The target is the bacterial UPF0102 protein GH984_08065.

Target sequence: MTQLPRAIGDQAEDQALQHLEQQGLTLITRNFQIRRGEIDLIMQHADELVFVEVRARSNTAYGDGIESITRSKRQRLIAAASAYLQRQRYDMPARFDVVAIDGQGQINWIADAFRADD

Starting nanobody sequence: EVQLLESGGGLVQPGGSLRLSCAASGRTSSIAITAWFRQAPGKERELVSEIDSDGDVDYADSVKGRFTISRDNSKNTLYLQMNSLKPEDTAVYYCNALAYSGTSFRLYWGQGTLVTVSS

Co-folded model of the target and the binder:
């Protein structure tokens, strides 16, 4: 029971997870954190690791979450993904996906949401 | 498609200094993070230091104040200056990087360079 925005985010993560599992992705872990960053969901799709950022939007004004991912947020996601790969010692490709959930509960899954270059 | 080569390891007395180099070759324009790791005998591999694309650095507590990471983008080379070395710093040192191809990426490692600190 929380009165904080985190409780809303937890609901969005559960929705994103269920949606992605229905699409054939398998959960590895959630809420992976290091000092410099965090990943909401880590999943696998075939032979690729998928690092998922979940965004919840409470209004319809502007809304795909992709356009709002700042350079600073990308650096934190990249740092966390790097740490995860280093700990797991996997030699497999990885990608970043975004799941945006609008104020009406519609899920917009954007595979390969980040470009590699900066 | 990215190759990392470490050099500069060797035998050094306690209190001494070494400078490690990591030269990157191949398609290096899409490296997102560059770091030094080490693995001592019987221990897990641990982060020593890292530098991100913005130049922000971080250090493990055990080396803070003694080690300095730096990068020379004109040479595609990462450095680790190690001062005030202790026997506990004895390890194989690895550099690593994330390299992107489009939106997909992979982690690359060097083969390592051995640092031995003993009298």
């Amino acid at each position: 029971m929380t009165q904080l925005p985190r409780a809303i985010g937890d609901q969005a993560e559960d929705q994103a997870l269920q949606h992605l599992e229905q699409q054939g992705l398998t959960l590895i872990t959630r809420n992976f954190q290091i000092r410099r960053g965090e990943i909401d969901l880590i999943m696998q799709h075939a032979d690729e690791l998928v690092f998922v950022e979940v965004r919840a939007r409470s209004n319809t004004a502007y809304g795909d979450g992709i356009e709002s991912i700042t350079r600073s947020k990308r650096q934190r996601l990249i740092a966390a993904a790097s740490a995860y790969l280093q700990r797991q010692r996997y030699d497999m490709p990885a990608r970043f996906d975004v799941v945006a959930i609008d104020g009406q509960g519609q899920i917009n899954w954007i595979a390969d949401a980040f470009r590699a270059d900066d | 498609e990215v190759q990392l080569l470490e050099s500069g390891g060797g035998l050094v007395q306690p209190g001494g200094s070494l400078r490690l180099s990591c030269a990157a070759s191949g398609r290096t324009s899409s490296i997102a993070i560059t770091a030094w790791f080490r693995q001592a005998p019987g221990k897990e591999r641990e982060l020593v230091s890292e530098i991100d694309s913005d130049g922000d650095v971080d250090y493990a507590d055990s080396v803070k104040g003694r080690f300095t990471i730096s990068r020379d983008n004109s040479k595609n080379t990462l450095y680790l200056q190690m001062n005030s070395l202790k026997p506990e710093d004895t390890a194989v040192y690895y550099c690593n990087a994330l390299a992107y191809s489009g939106t997909s990426f992979r982690l690359y490692w060097g083969q390592g360079t051995l640092v031995t600190v003993s009298s």

All structures and outcomes here are computed rather than measured, with each substitution judged by how its predicted interface scores.

What does D52H+L98T do to the nanobody, whose D52 grazes target Q75 and whose L98 rests on target S82? The pair scores below the starting design, which remains the running best. H52 only skims target R36 and Q75, as T98 does target S82 and A116. Lost hydrophobic packing at 98 may be the cost, though either substitution could be responsible.

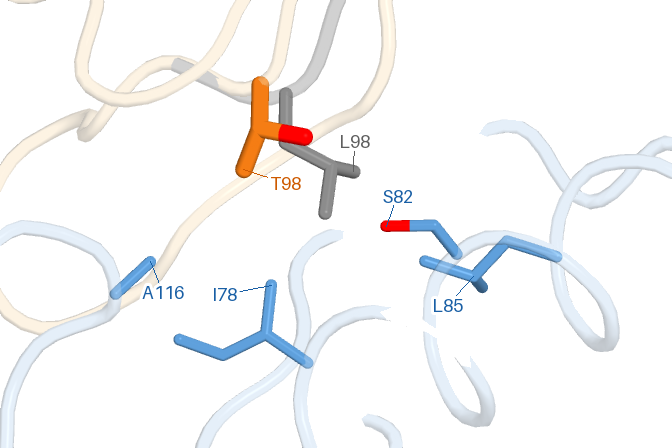
L98T near target I78, S82, L85 and A116, with the old side chain gray, the new one orange and target residues blue. Dashes in these pictures mark polar contacts in a single prediction; the discussion ignores those that don't recur across predictions.

Binder S30 brushes target D117, while D58 forms a salt bridge with target R35 and lies against R36. How does S30R+D58E fare? It scores above the start and is carried forward. R30 meets target A116, and the longer E58 bridges to both arginines. Either gain could explain the result.

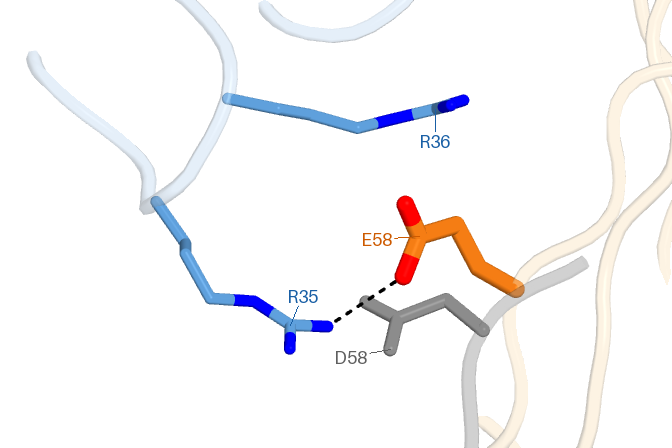
D58E beside target R35 and R36.

What follows from R30G+D54T+R106W, when R30 touches target A116, D54 pairs with target R71, and R106 pairs with target D91 while resting on P93? This step scores below the running best. T54 and W106 still contact target R71 and P93, respectively, but G30 hardly reaches the target. Losing both salt bridges is a plausible cause.

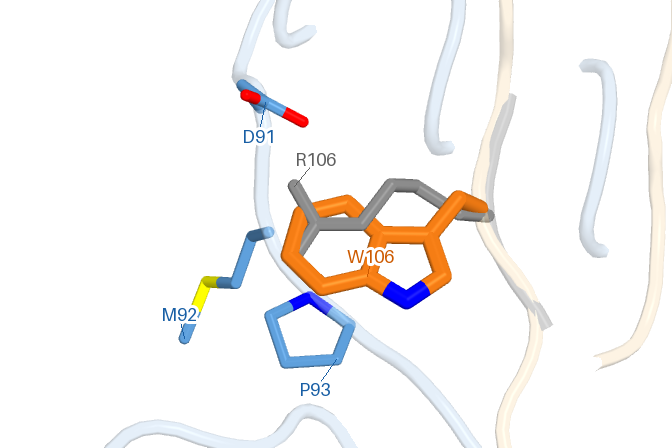
R106W with target D91, M92 and P93.

Binder L107 sits against target L85 and Q86. What is the effect of L107Y? The design falls far below the running best. It cannot be placed reliably on the target, so contacts offer no explanation; a bulky ring with a polar tip may fit poorly against this helix.

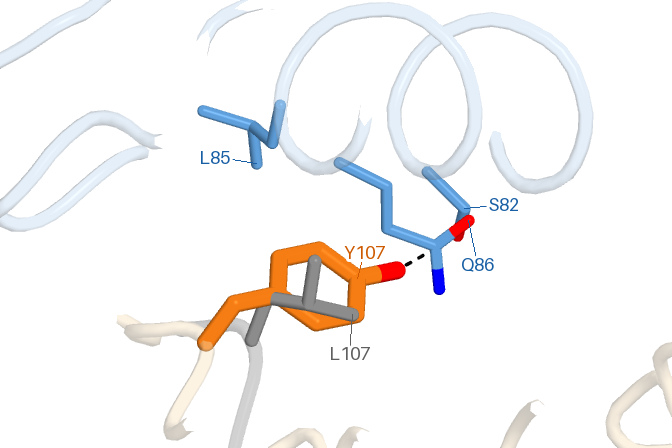
L107Y near target S82, L85 and Q86.

How does D52E fare, lengthening an acid that just reaches target Q75? It scores below the running best. E52 makes no firmer contact, and binder L98 loses its packing against target S82, suggesting that the extra length shifts the fit.

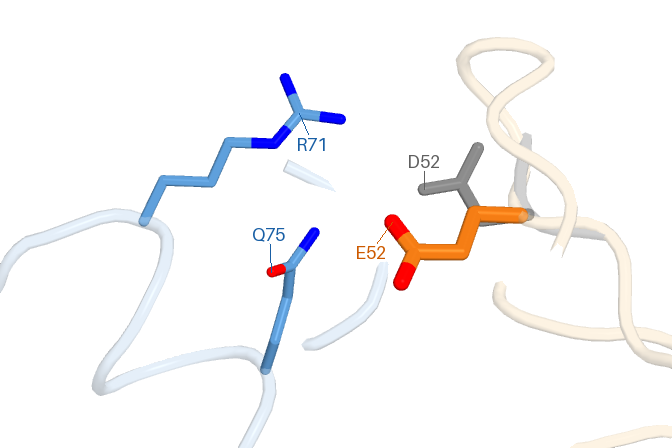
D52E near target R71 and Q75, with the old binder laid onto the new pose.

R106K keeps the positive charge that faces target D91, beside P93. Where does it land? Below the running best. K106 lies along target M92 and P93 without the salt bridge, so arginine's reach and forked tip probably matter as well as its charge.

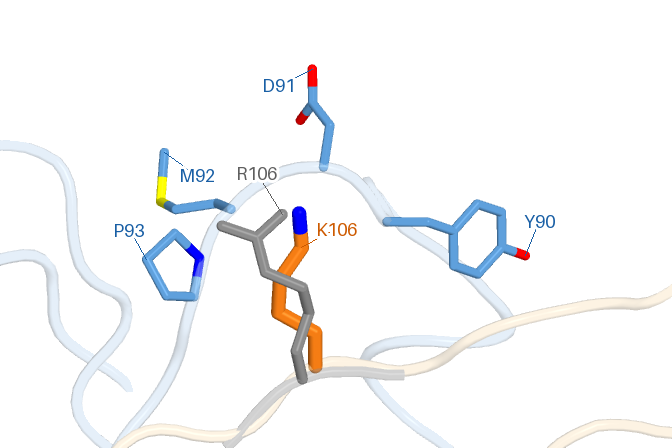
R106K with target Y90, D91, M92 and P93.

And R106A, which trims that same partner of target D91 and P93 to a methyl group? This scores far below the running best. A106 merely grazes target M92. Losing both salt bridge and packing may explain why it fares worse than lysine.

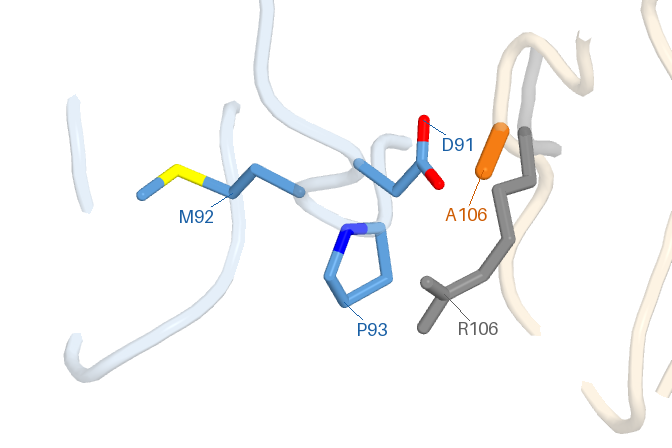
R106A with target D91, M92 and P93.

Binder E58 bridges to target R35 and R36, and T103 touches target D112. Binder F105 nestles among target F51, A81, L85, A94, R95 and F96, with a backbone hydrogen bond to A94. What does E58D+T103G+F105A do? It scores about level with the running best and is not kept. D58 bridges only to target R35, G103 makes glancing contacts, and A105 holds only target A94, backbone bond included. Binder S104 gains target P93, so a more flexible loop may offset the missing ring.

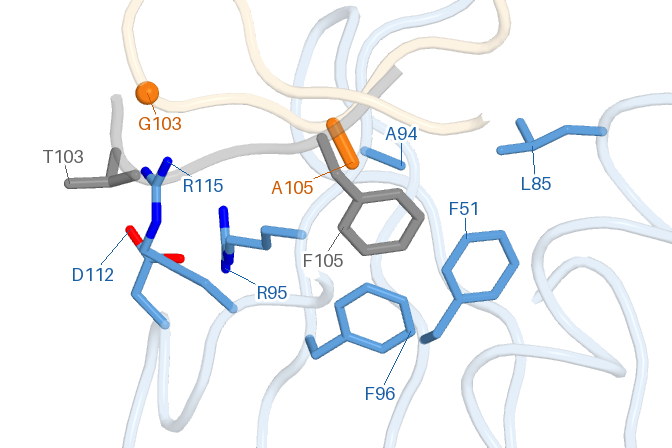
F105A and T103G near target F51, L85, A94, F96 and D112.

What if F105R puts a charge where the ring meets target F51, L85 and F96? The score drops far below the running best, and no dependable binding arrangement emerges. Burying arginine in this largely hydrophobic patch is probably costly.

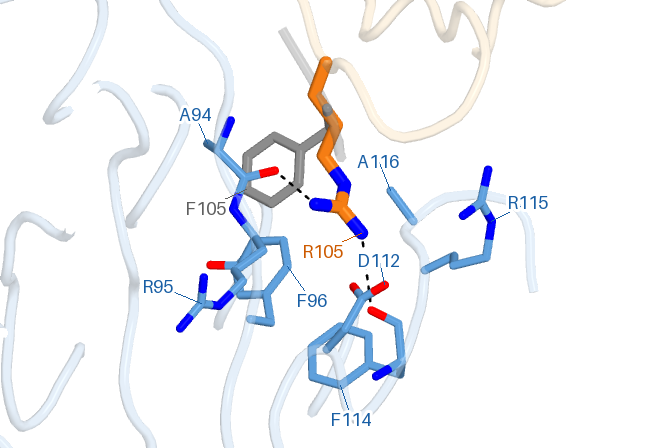
R105 from F105R near target A94, R95, F96 and F114.

How does E58D+F105A fare, shortening the partners of target R35 and R36 and of that hydrophobic patch while keeping binder T103? It ends far below the running best. D58 has no consistent contact, and A105 loses the backbone bond to target A94. Only T103G separates this from the triple substitution, so glycine compensates in that setting, perhaps by letting the backbone settle.

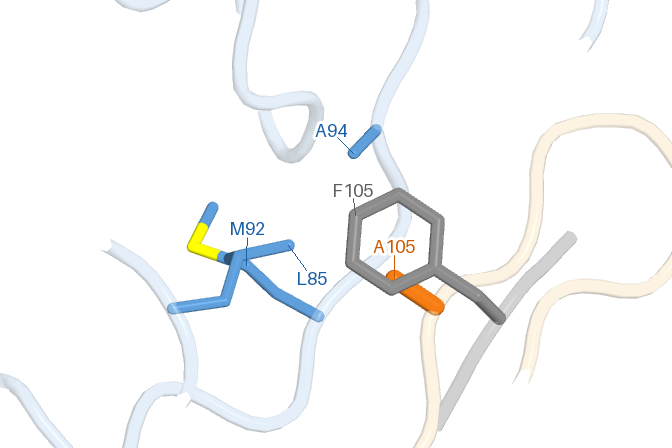
F105A near target L85, M92 and A94, with the old binder laid onto the new pose.

Binder D52 and N96 lightly touch target Q75 and Q86, respectively. What comes of D52E+N96Q? The pair scores far below the running best, and its position on the target is uncertain. D52E alone costs less, so N96Q seems to add harm, though no contacts show why.

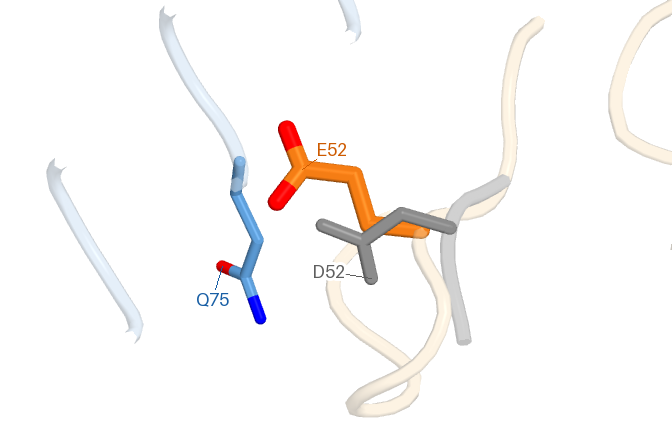
D52E beside target Q75.

What about I33E+L107I, given that I33 lies on target I78 and A79, and L107 on target L85 and Q86? This step comes in below the running best, despite some new contacts elsewhere. E33 scarcely reaches target I78, and I107 trades target Q86 for S82. A charge facing hydrophobic residues, or the altered branching at 107, could be responsible.

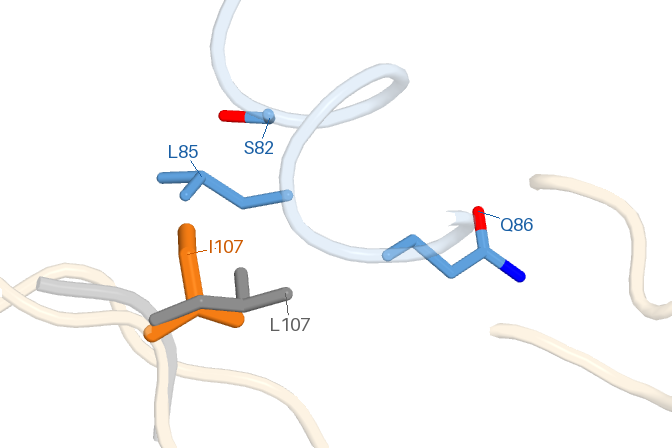
L107I with target S82, L85 and Q86.

Binder L98 rests only on target S82. What does L98F do? It scores above the running best and replaces it. F98 spans target I78, A81, S82, L85 and F96, although binder F105 gives up target F51, L85 and R95. The ring likely fills hydrophobic space between helix and strand that leucine leaves open.

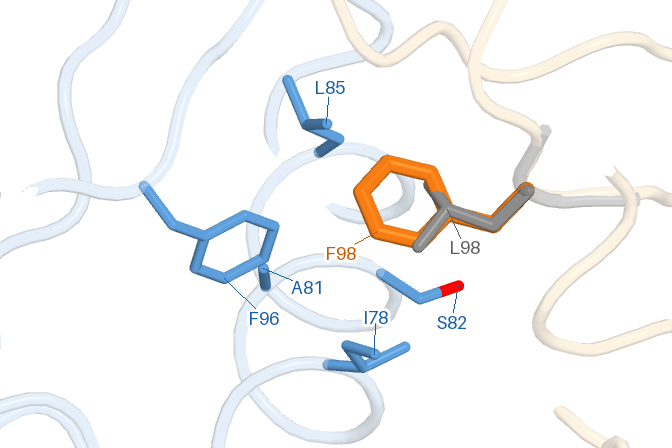
L98F among target I78, A81, S82, L85 and F96.

With F98 in place, binder F105 contacts target A94, F96 and F114. How does F105A fare on its own? Far below the running best. The backbone bond to target A94 survives but the packing is gone, suggesting that one ring cannot stand in for the other.

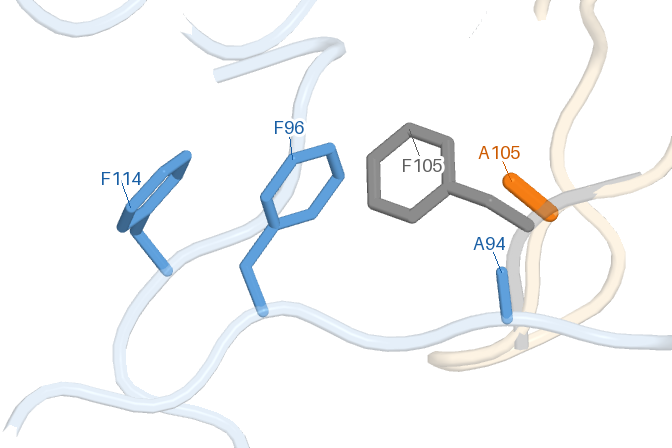
F105A with target A94, F96 and F114.

Binder I33 touches target I78 and A79, D52 grazes target Q75, and E58 now just leans on target R36. What does I33L+D52N+E58D bring? It scores above the running best, and all three substitutions are kept. L33 retains target I78, N52 settles against target Q75, and D58 bridges to target R35 and R36. Binder D54 also gains a hydrogen bond to Q75. A better seated CDR2 loop may be the reason, but no single substitution can be credited.

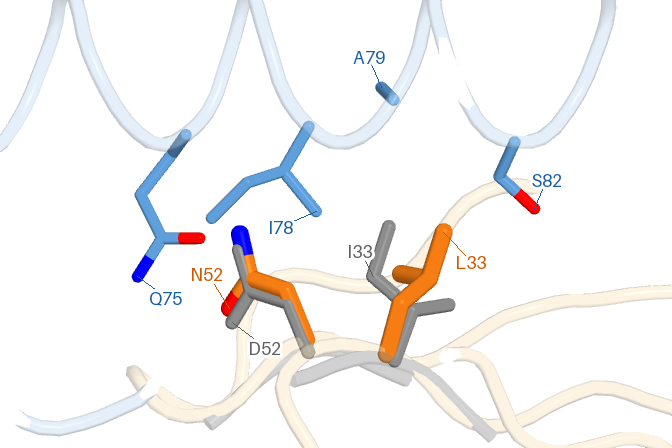
I33L and D52N near target Q75, I78, A79 and S82.

What happens when L107F enlarges the side chain lying on target L85 and Q86? The result is below the running best. F107 adds target S82, but binder R45 loses its hydrogen bond to the target's Q86 backbone, and binder A32 leaves target A116. The ring may nudge the nanobody out of position.

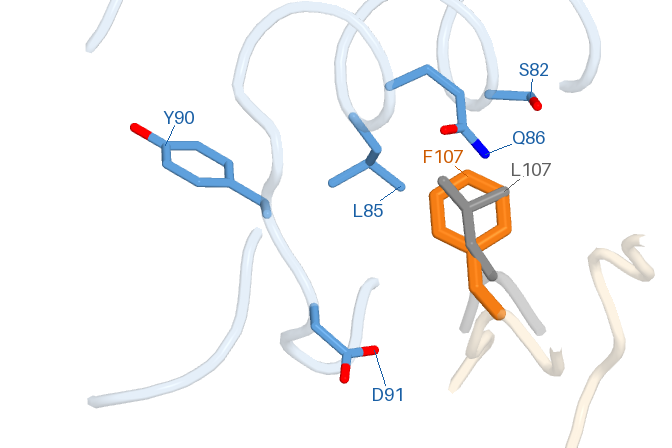
L107F near target S82, L85, Q86 and Y90.

Binder F98 covers the patch around target S82, and Y100 hydrogen-bonds to target D112 and R115. Where does F98I+Y100Q land? It scores below the running best. I98 keeps only target S82, while Q100 contacts target R115, D117 and the A116 backbone. Reduced hydrophobic packing is a likely cause, though the two effects are not separated.

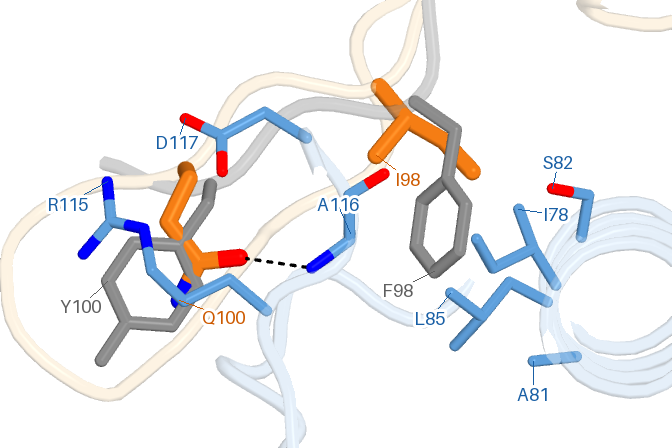
F98I and Y100Q near target I78, S82, L85, R115 and D117.

The best design overall carries S30R+I33L+D52N+L98F and scores far above the start, with a confidently predicted interface.

Its sequence: EVQLLESGGGLVQPGGSLRLSCAASGRTSRIALTAWFRQAPGKERELVSEINSDGDVDYADSVKGRFTISRDNSKNTLYLQMNSLKPEDTAVYYCNAFAYSGTSFRLYWGQGTLVTVSS

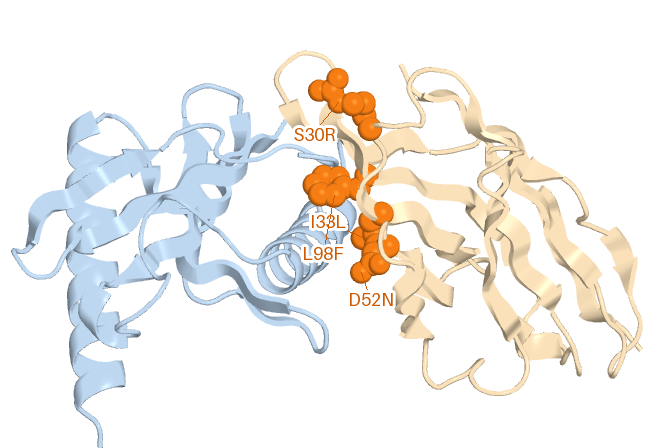
The whole final complex, with the target pale blue, the binder pale orange and side chains that differ from the start as orange spheres.

The predictions favor a hydrophobic center in the binder's CDR3 loop. F98 covers target I78, A81, S82, L85 and F96, while F105 adds a second ring and a backbone bond to target A94. Leucine suits binder position 107, against target L85 and Q86, and arginine suits 106, opposite target D91. In CDR2 they favor acids facing the target's arginines, with binder E50, D54 and D58 meeting target R36, R71 and R35. The best combination also has a short, neutral N52 by target Q75 and a hydrophobic L33 by target I78.

They disfavor aromatic rings at binder position 107, replacing R106, glutamate at 52, and arginine at 105. Alanine at 105 is tolerated only alongside G103. Smaller residues at 98 and an acid at 33 also look unfavorable, though that evidence comes only from combined substitutions.